Biochemist: The target is a DUF721 domain-containing protein from Bacteroidota: MRRSETQSLGSVIKEYLKESRMDGKLAEVEAINSWETIIGKTIARATTNIYIKNSVLYVHLRSSIVRNELFMMRHQIVDAMNNHVGRKVIREIVLR

The starting antibody Fv is: VH: EVQLVQSGAEVKKPGESLKISCKGSGYSFTLELLGWVRQMPGKGLEWMGIINPYNSDTRYSPSFQGQVTISADKSITTAYLQWSSLKASDTAMYYCARVDVSRFQPFDHWGQGTLVTVSS VL: DIVMTQTPLSSPVTLGQPASISCRSSQSLEFIEGISFLYWLQQRPGQPPRLLIYEASNRFSGVPDRFSGSGAGTDFTLKISRVEAEDVGVYYCMQYNEYPVTFGGGTKVEIK

Structural biologist: All structures and binding effects here are computed predictions, not laboratory measurements.

Biochemist: Numbering each chain sequentially, with H: for heavy, L: for light and no prefix for the target, what does H:Y54→Q + H:R59→I + L:F37→Y do?

Structural biologist: Originally, H:Y54 touches H75 and Q76 and hydrogen-bonds to D79, H:R59 meets M72, and L:F37 covers T42, I65 and V66. The candidate is predicted to weaken binding, so the start remains the incumbent. No reliable pose emerges to explain why.

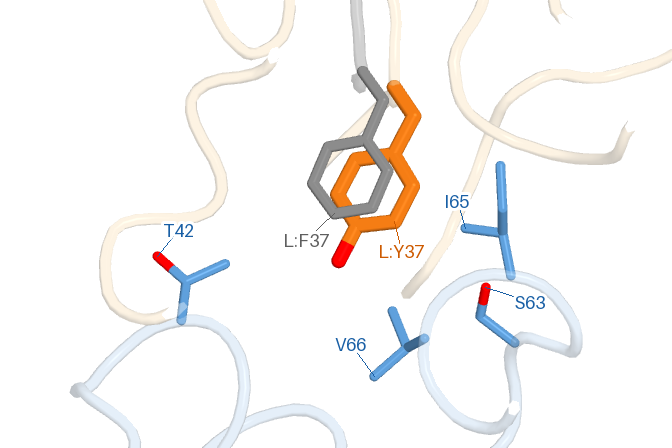
L:F37→Y near T42, S63, I65 and V66, with the old side chain gray, the new orange and target residues blue. These views use one predicted model apiece and draw its polar contacts as dashes; the discussion ignores those that don't recur across predictions.

Biochemist: And L:I32→D + L:N97→L?

Structural biologist: L:I32 rests against R45 and A46, while L:N97 grazes I65. Predicted binding is about unchanged, and neither substitution is kept. The aspartate forms a salt bridge with R62, perhaps offsetting lost packing; the leucine still only grazes I65.

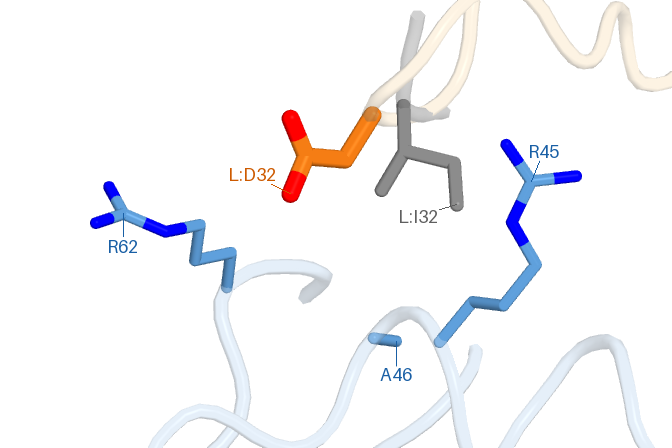
L:I32→D beside R45, A46 and R62.

Biochemist: What about H:I50→F + H:D57→N + L:Y96→W?

Structural biologist: H:I50 contacts M72, H:D57 pairs with R74, and L:Y96 touches I65 and hydrogen-bonds to E69. This candidate is inferior by the score and is dropped. The larger rings may crowd the interface, but the pose is too uncertain to tell.

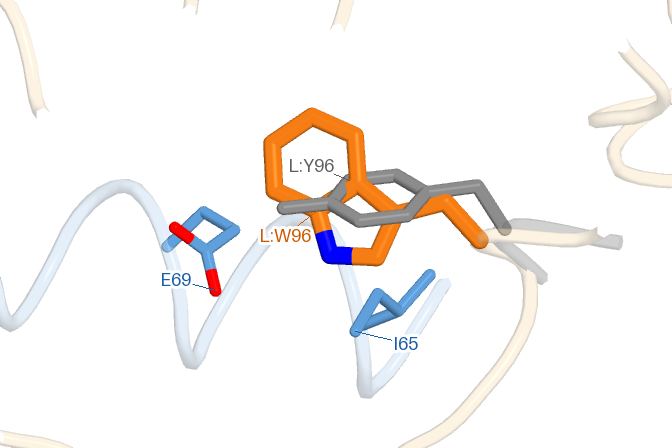
L:Y96→W beside I65 and E69.

Biochemist: How does H:F104→Y + L:Y99→F fare?

Structural biologist: H:F104 sits against I43, V66 and E69; L:Y99 contacts I65 and N68 and hydrogen-bonds to E69. The score is about level, so the incumbent stays. Both rings keep their packing partners while the E69 bond disappears, suggesting that bond is dispensable.

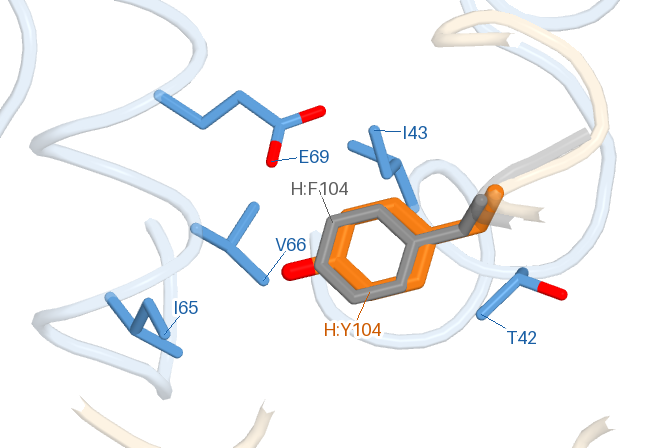
H:F104→Y among T42, I43, I65, V66 and E69.

Biochemist: And H:I51→Q?

Structural biologist: H:I51 hardly reaches M72. Expected binding is similar, and the isoleucine stays. Glutamine is equally peripheral, which probably explains the indifference.

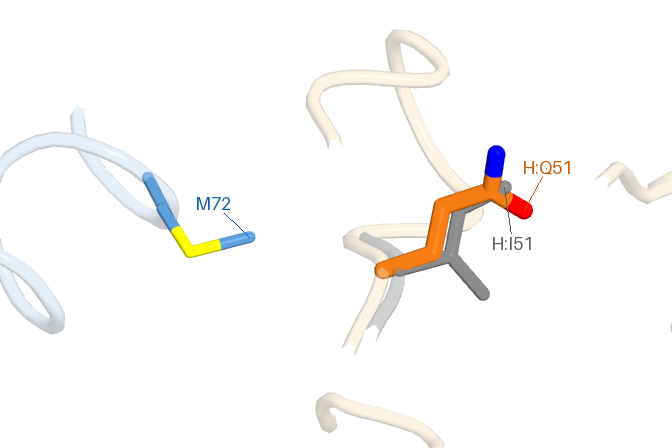
H:I51→Q near M72.

Biochemist: What happens with H:L31→S + H:D57→L?

Structural biologist: H:L31 leans on Q76, and H:D57 makes the R74 salt bridge. The pair is predicted to boost binding greatly and becomes the incumbent. H:L57 now packs against M72, H:S31 skims M73, and H:N55 gains a hydrogen bond to the M72 backbone. Covering a hydrophobic methionine may be worth more than a salt bridge competing with water, although neither substitution is isolated.

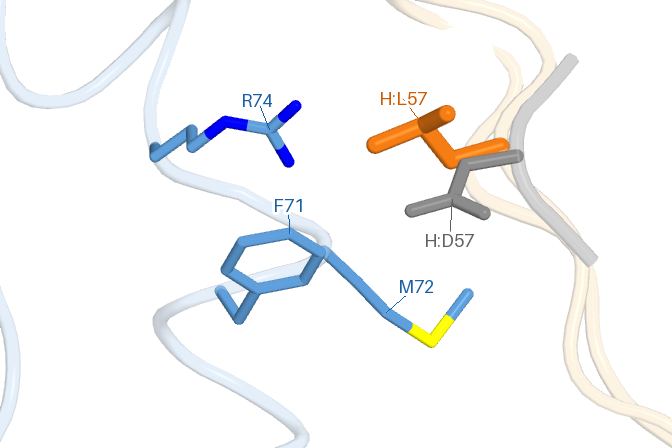
H:D57→L beside F71, M72 and R74.

Biochemist: What of H:S102→F + L:F31→L + L:I32→D?

Structural biologist: H:S102 only brushes I39, G40 and K41. L:F31 contacts A46, S63 and V66, and L:I32 meets R45. This candidate is expected to be a stronger binder, and all three carry forward. H:F102 reaches I39, M73 and I77, L:D32 pairs with R62, and L:L31 makes only light contact. Filling a hydrophobic patch with an aromatic ring plausibly helps, but the credit may be shared.

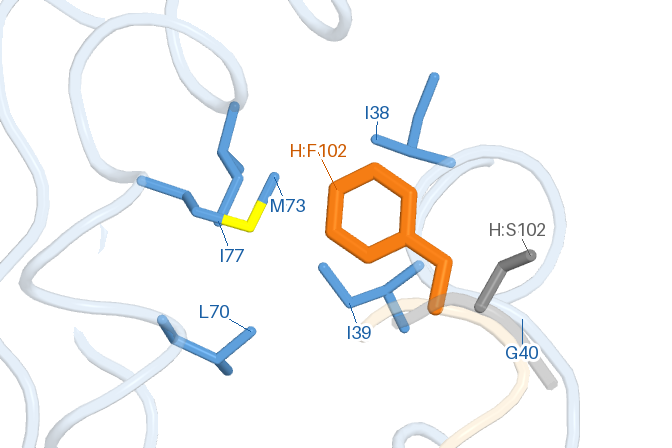
H:S102→F among I38, I39, G40, L70, M73 and I77.

Biochemist: And L:Y99→E?

Structural biologist: The tyrosine currently lies against I65 and hydrogen-bonds to N68 and E69. Replacing it is predicted to strengthen binding, giving a new incumbent. Glutamate keeps the I65 contact and N68 bond, and a backbone hydrogen bond to S64 appears. Its slimmer, flexible side chain may let the loop settle more comfortably.

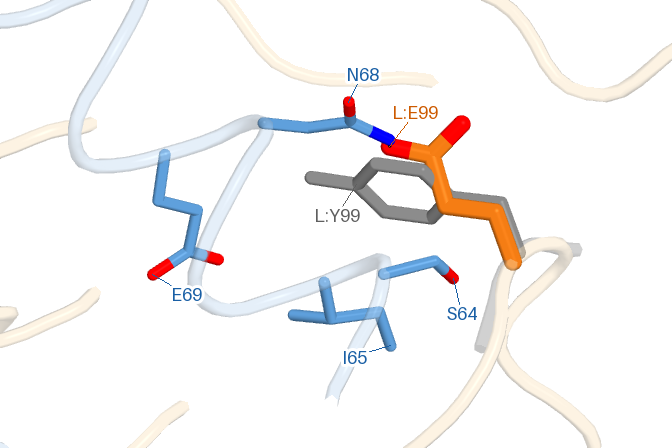
L:Y99→E beside S64, I65, N68 and E69.

Biochemist: How about L:D32→L + L:E98→N + L:E99→A?

Structural biologist: In this incumbent, L:D32 pairs with R45, L:E98 skims S64 and I65, and L:E99 engages S64, I65 and N68. The combination is predicted to diminish binding sharply and is discarded. All three replacements make only glancing contact. Losing the salt bridge and hydrogen bonds probably hurts, as may removing three negative charges facing a site with R45 and R62.

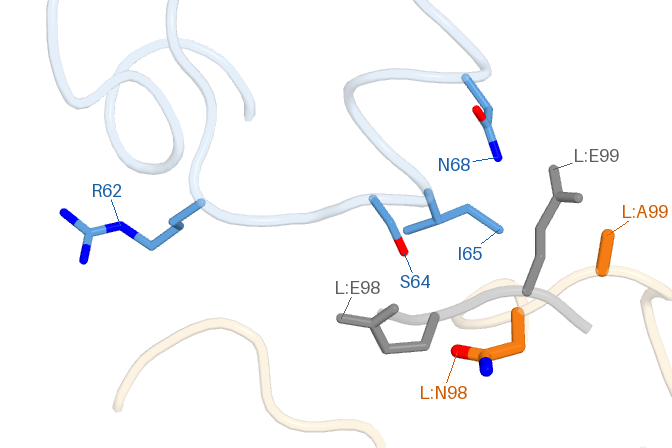
L:E99→A + L:E98→N near R62, S64, I65 and N68.

Biochemist: What does L:G34→D do?

Structural biologist: The glycine has no consistent target contact. Predicted binding hardly moves, so the incumbent stands. Aspartate adds a salt bridge to R45, possibly redundant because L:D32 already pairs with it, and L:E33 loses its backbone bond there.

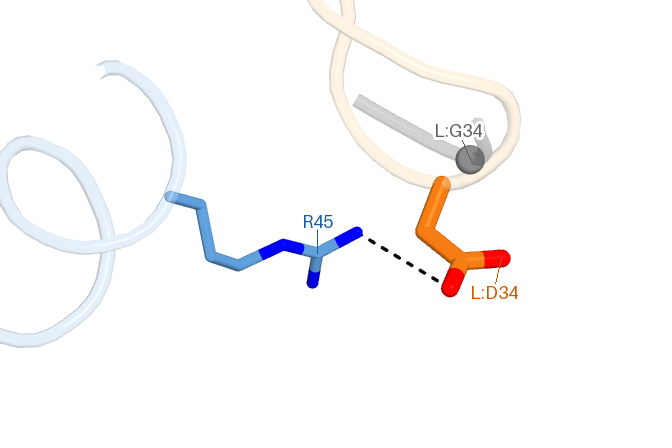
L:G34→D beside R45.

Biochemist: And H:V101→L + L:D32→L + L:E99→I?

Structural biologist: H:V101 touches E69 and M73, L:D32 holds R45, and L:E99 engages S64, I65 and N68. The candidate is expected to be a weaker binder and is set aside. H:L101 adds contact with I43, L:L32 meets T48, and L:I99 packs along S64, I65 and N68. That packing apparently cannot replace the lost R45 salt bridge and L:E99's bond to N68, though the individual effects are unresolved.

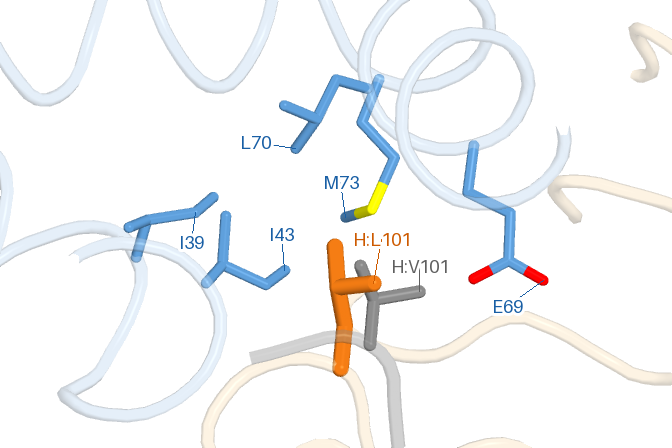
H:V101→L among I39, I43, E69, L70 and M73.

Biochemist: Where does H:N52→D + L:N97→G land?

Structural biologist: H:N52 hydrogen-bonds to Q76 and the M72 backbone. L:N97 now bonds to S63 and, backbone to backbone, with S64 and I65. The pair is inferior by the score, so both asparagines stay. Of those bonds, only the one to Q76 and a backbone bond to S63 survive. Aspartate lacks asparagine's hydrogen-bond donor, and glycine may loosen the loop; either could be responsible.

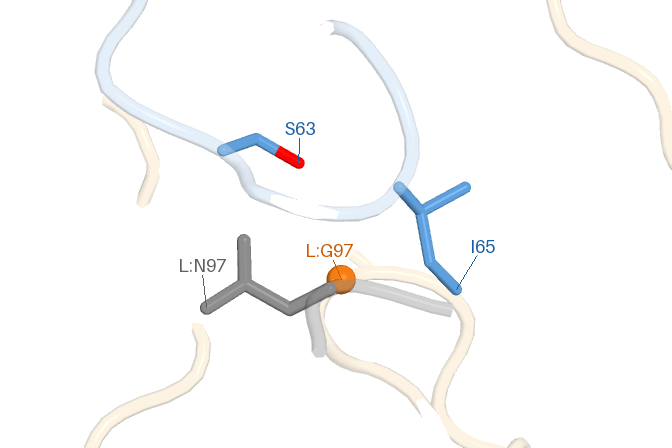
L:N97→G beside S63 and I65.

Biochemist: What about H:Y54→F?

Structural biologist: H:Y54 rests on Q76, having already lost its D79 bond. Modelled binding is about the same, and tyrosine is retained. Phenylalanine keeps the Q76 contact, so the hydroxyl seems unimportant here.

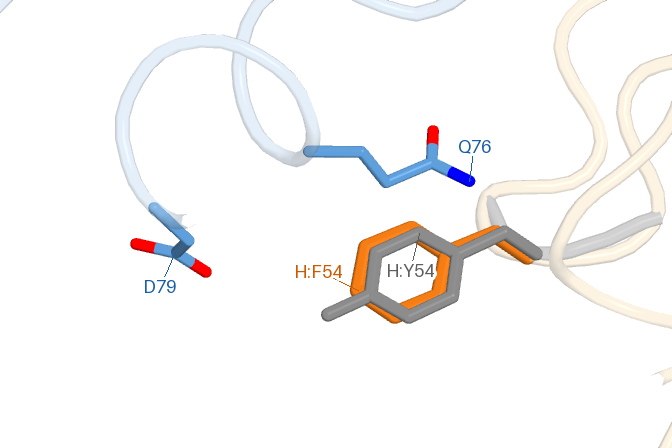
H:Y54→F near Q76 and D79.

Biochemist: And L:N97→A?

Structural biologist: That asparagine bonds with S63, S64 and I65. The candidate roughly ties by the score and is not adopted. Alanine only brushes those residues, so the contacts do not explain the tolerance.

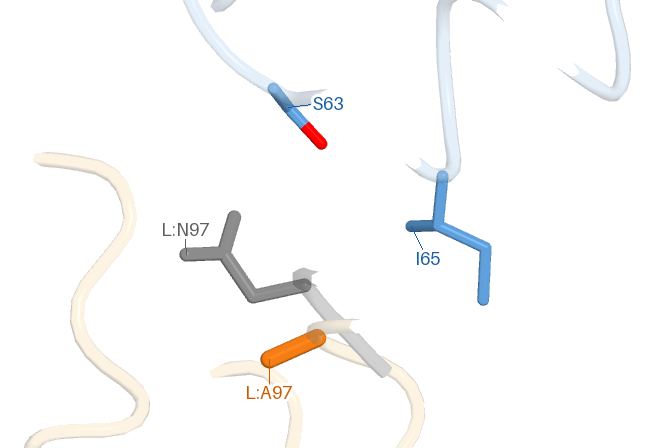
L:N97→A beside S63 and I65.

Biochemist: How does H:F104→A + L:Y96→W + L:N97→T fare?

Structural biologist: H:F104 covers T42, I43 and V66, L:Y96 touches I65 and bonds to E69, and L:N97 holds S63 through I65. These substitutions are predicted to weaken binding greatly and are rejected. Alanine reaches only T42, tryptophan packs without the E69 bond, and threonine preserves the backbone bonds. Uncovered hydrophobic surface and the lost E69 bond are likely causes, but cannot be separated.

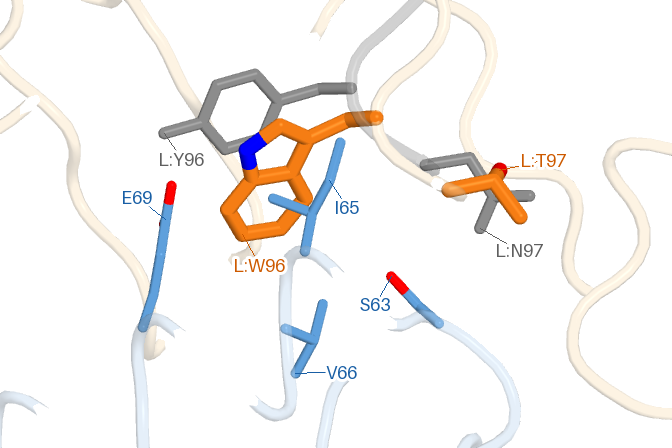
L:Y96→W + L:N97→T near S63, I65, V66 and E69.

Biochemist: Which design ranks best overall?

Structural biologist: The one carrying H:L31→S + H:D57→L + H:S102→F + L:F31→L + L:I32→D + L:Y99→E, expected to be a much stronger binder than the start: VH: EVQLVQSGAEVKKPGESLKISCKGSGYSFTSELLGWVRQMPGKGLEWMGIINPYNSLTRYSPSFQGQVTISADKSITTAYLQWSSLKASDTAMYYCARVDVFRFQPFDHWGQGTLVTVSS VL: DIVMTQTPLSSPVTLGQPASISCRSSQSLELDEGISFLYWLQQRPGQPPRLLIYEASNRFSGVPDRFSGSGAGTDFTLKISRVEAEDVGVYYCMQYNEEPVTFGGGTKVEIK

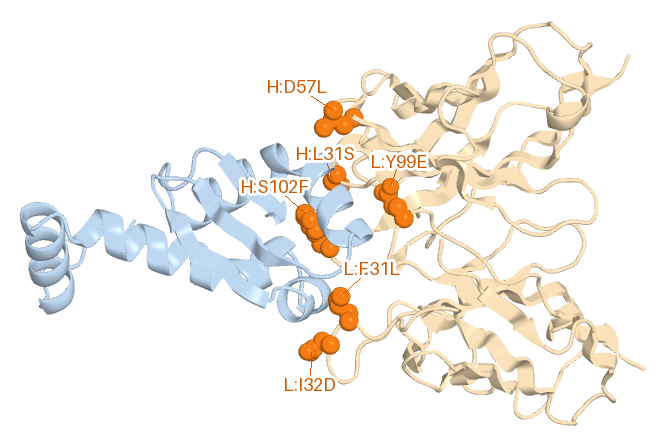
The final complex, with the target pale blue, the binder pale orange and side chains differing from the start as orange spheres.

Biochemist: What does this target want from a binder?

Structural biologist: The predictions favor aliphatic side chains at H:50 and H:57 against M72, with aromatic rings at H:102 against I39 and M73, and at H:104 and L:37 around T42 and V66. Around that hydrophobic core they favor specific polar partners: asparagine at H:52 for Q76 and the M72 backbone, tyrosine at L:96 for E69, aspartate at L:32 near R45 and R62, and glutamate at L:99 by N68. Only that glutamate's benefit is isolated; the rest is inferred from contacts and combined substitutions.

They disfavor candidates that make L:32 and L:99 both nonpolar, put tryptophan at L:96 or shrink H:104. A second acid for R45 brings no predicted gain, so an added contact need not improve a design.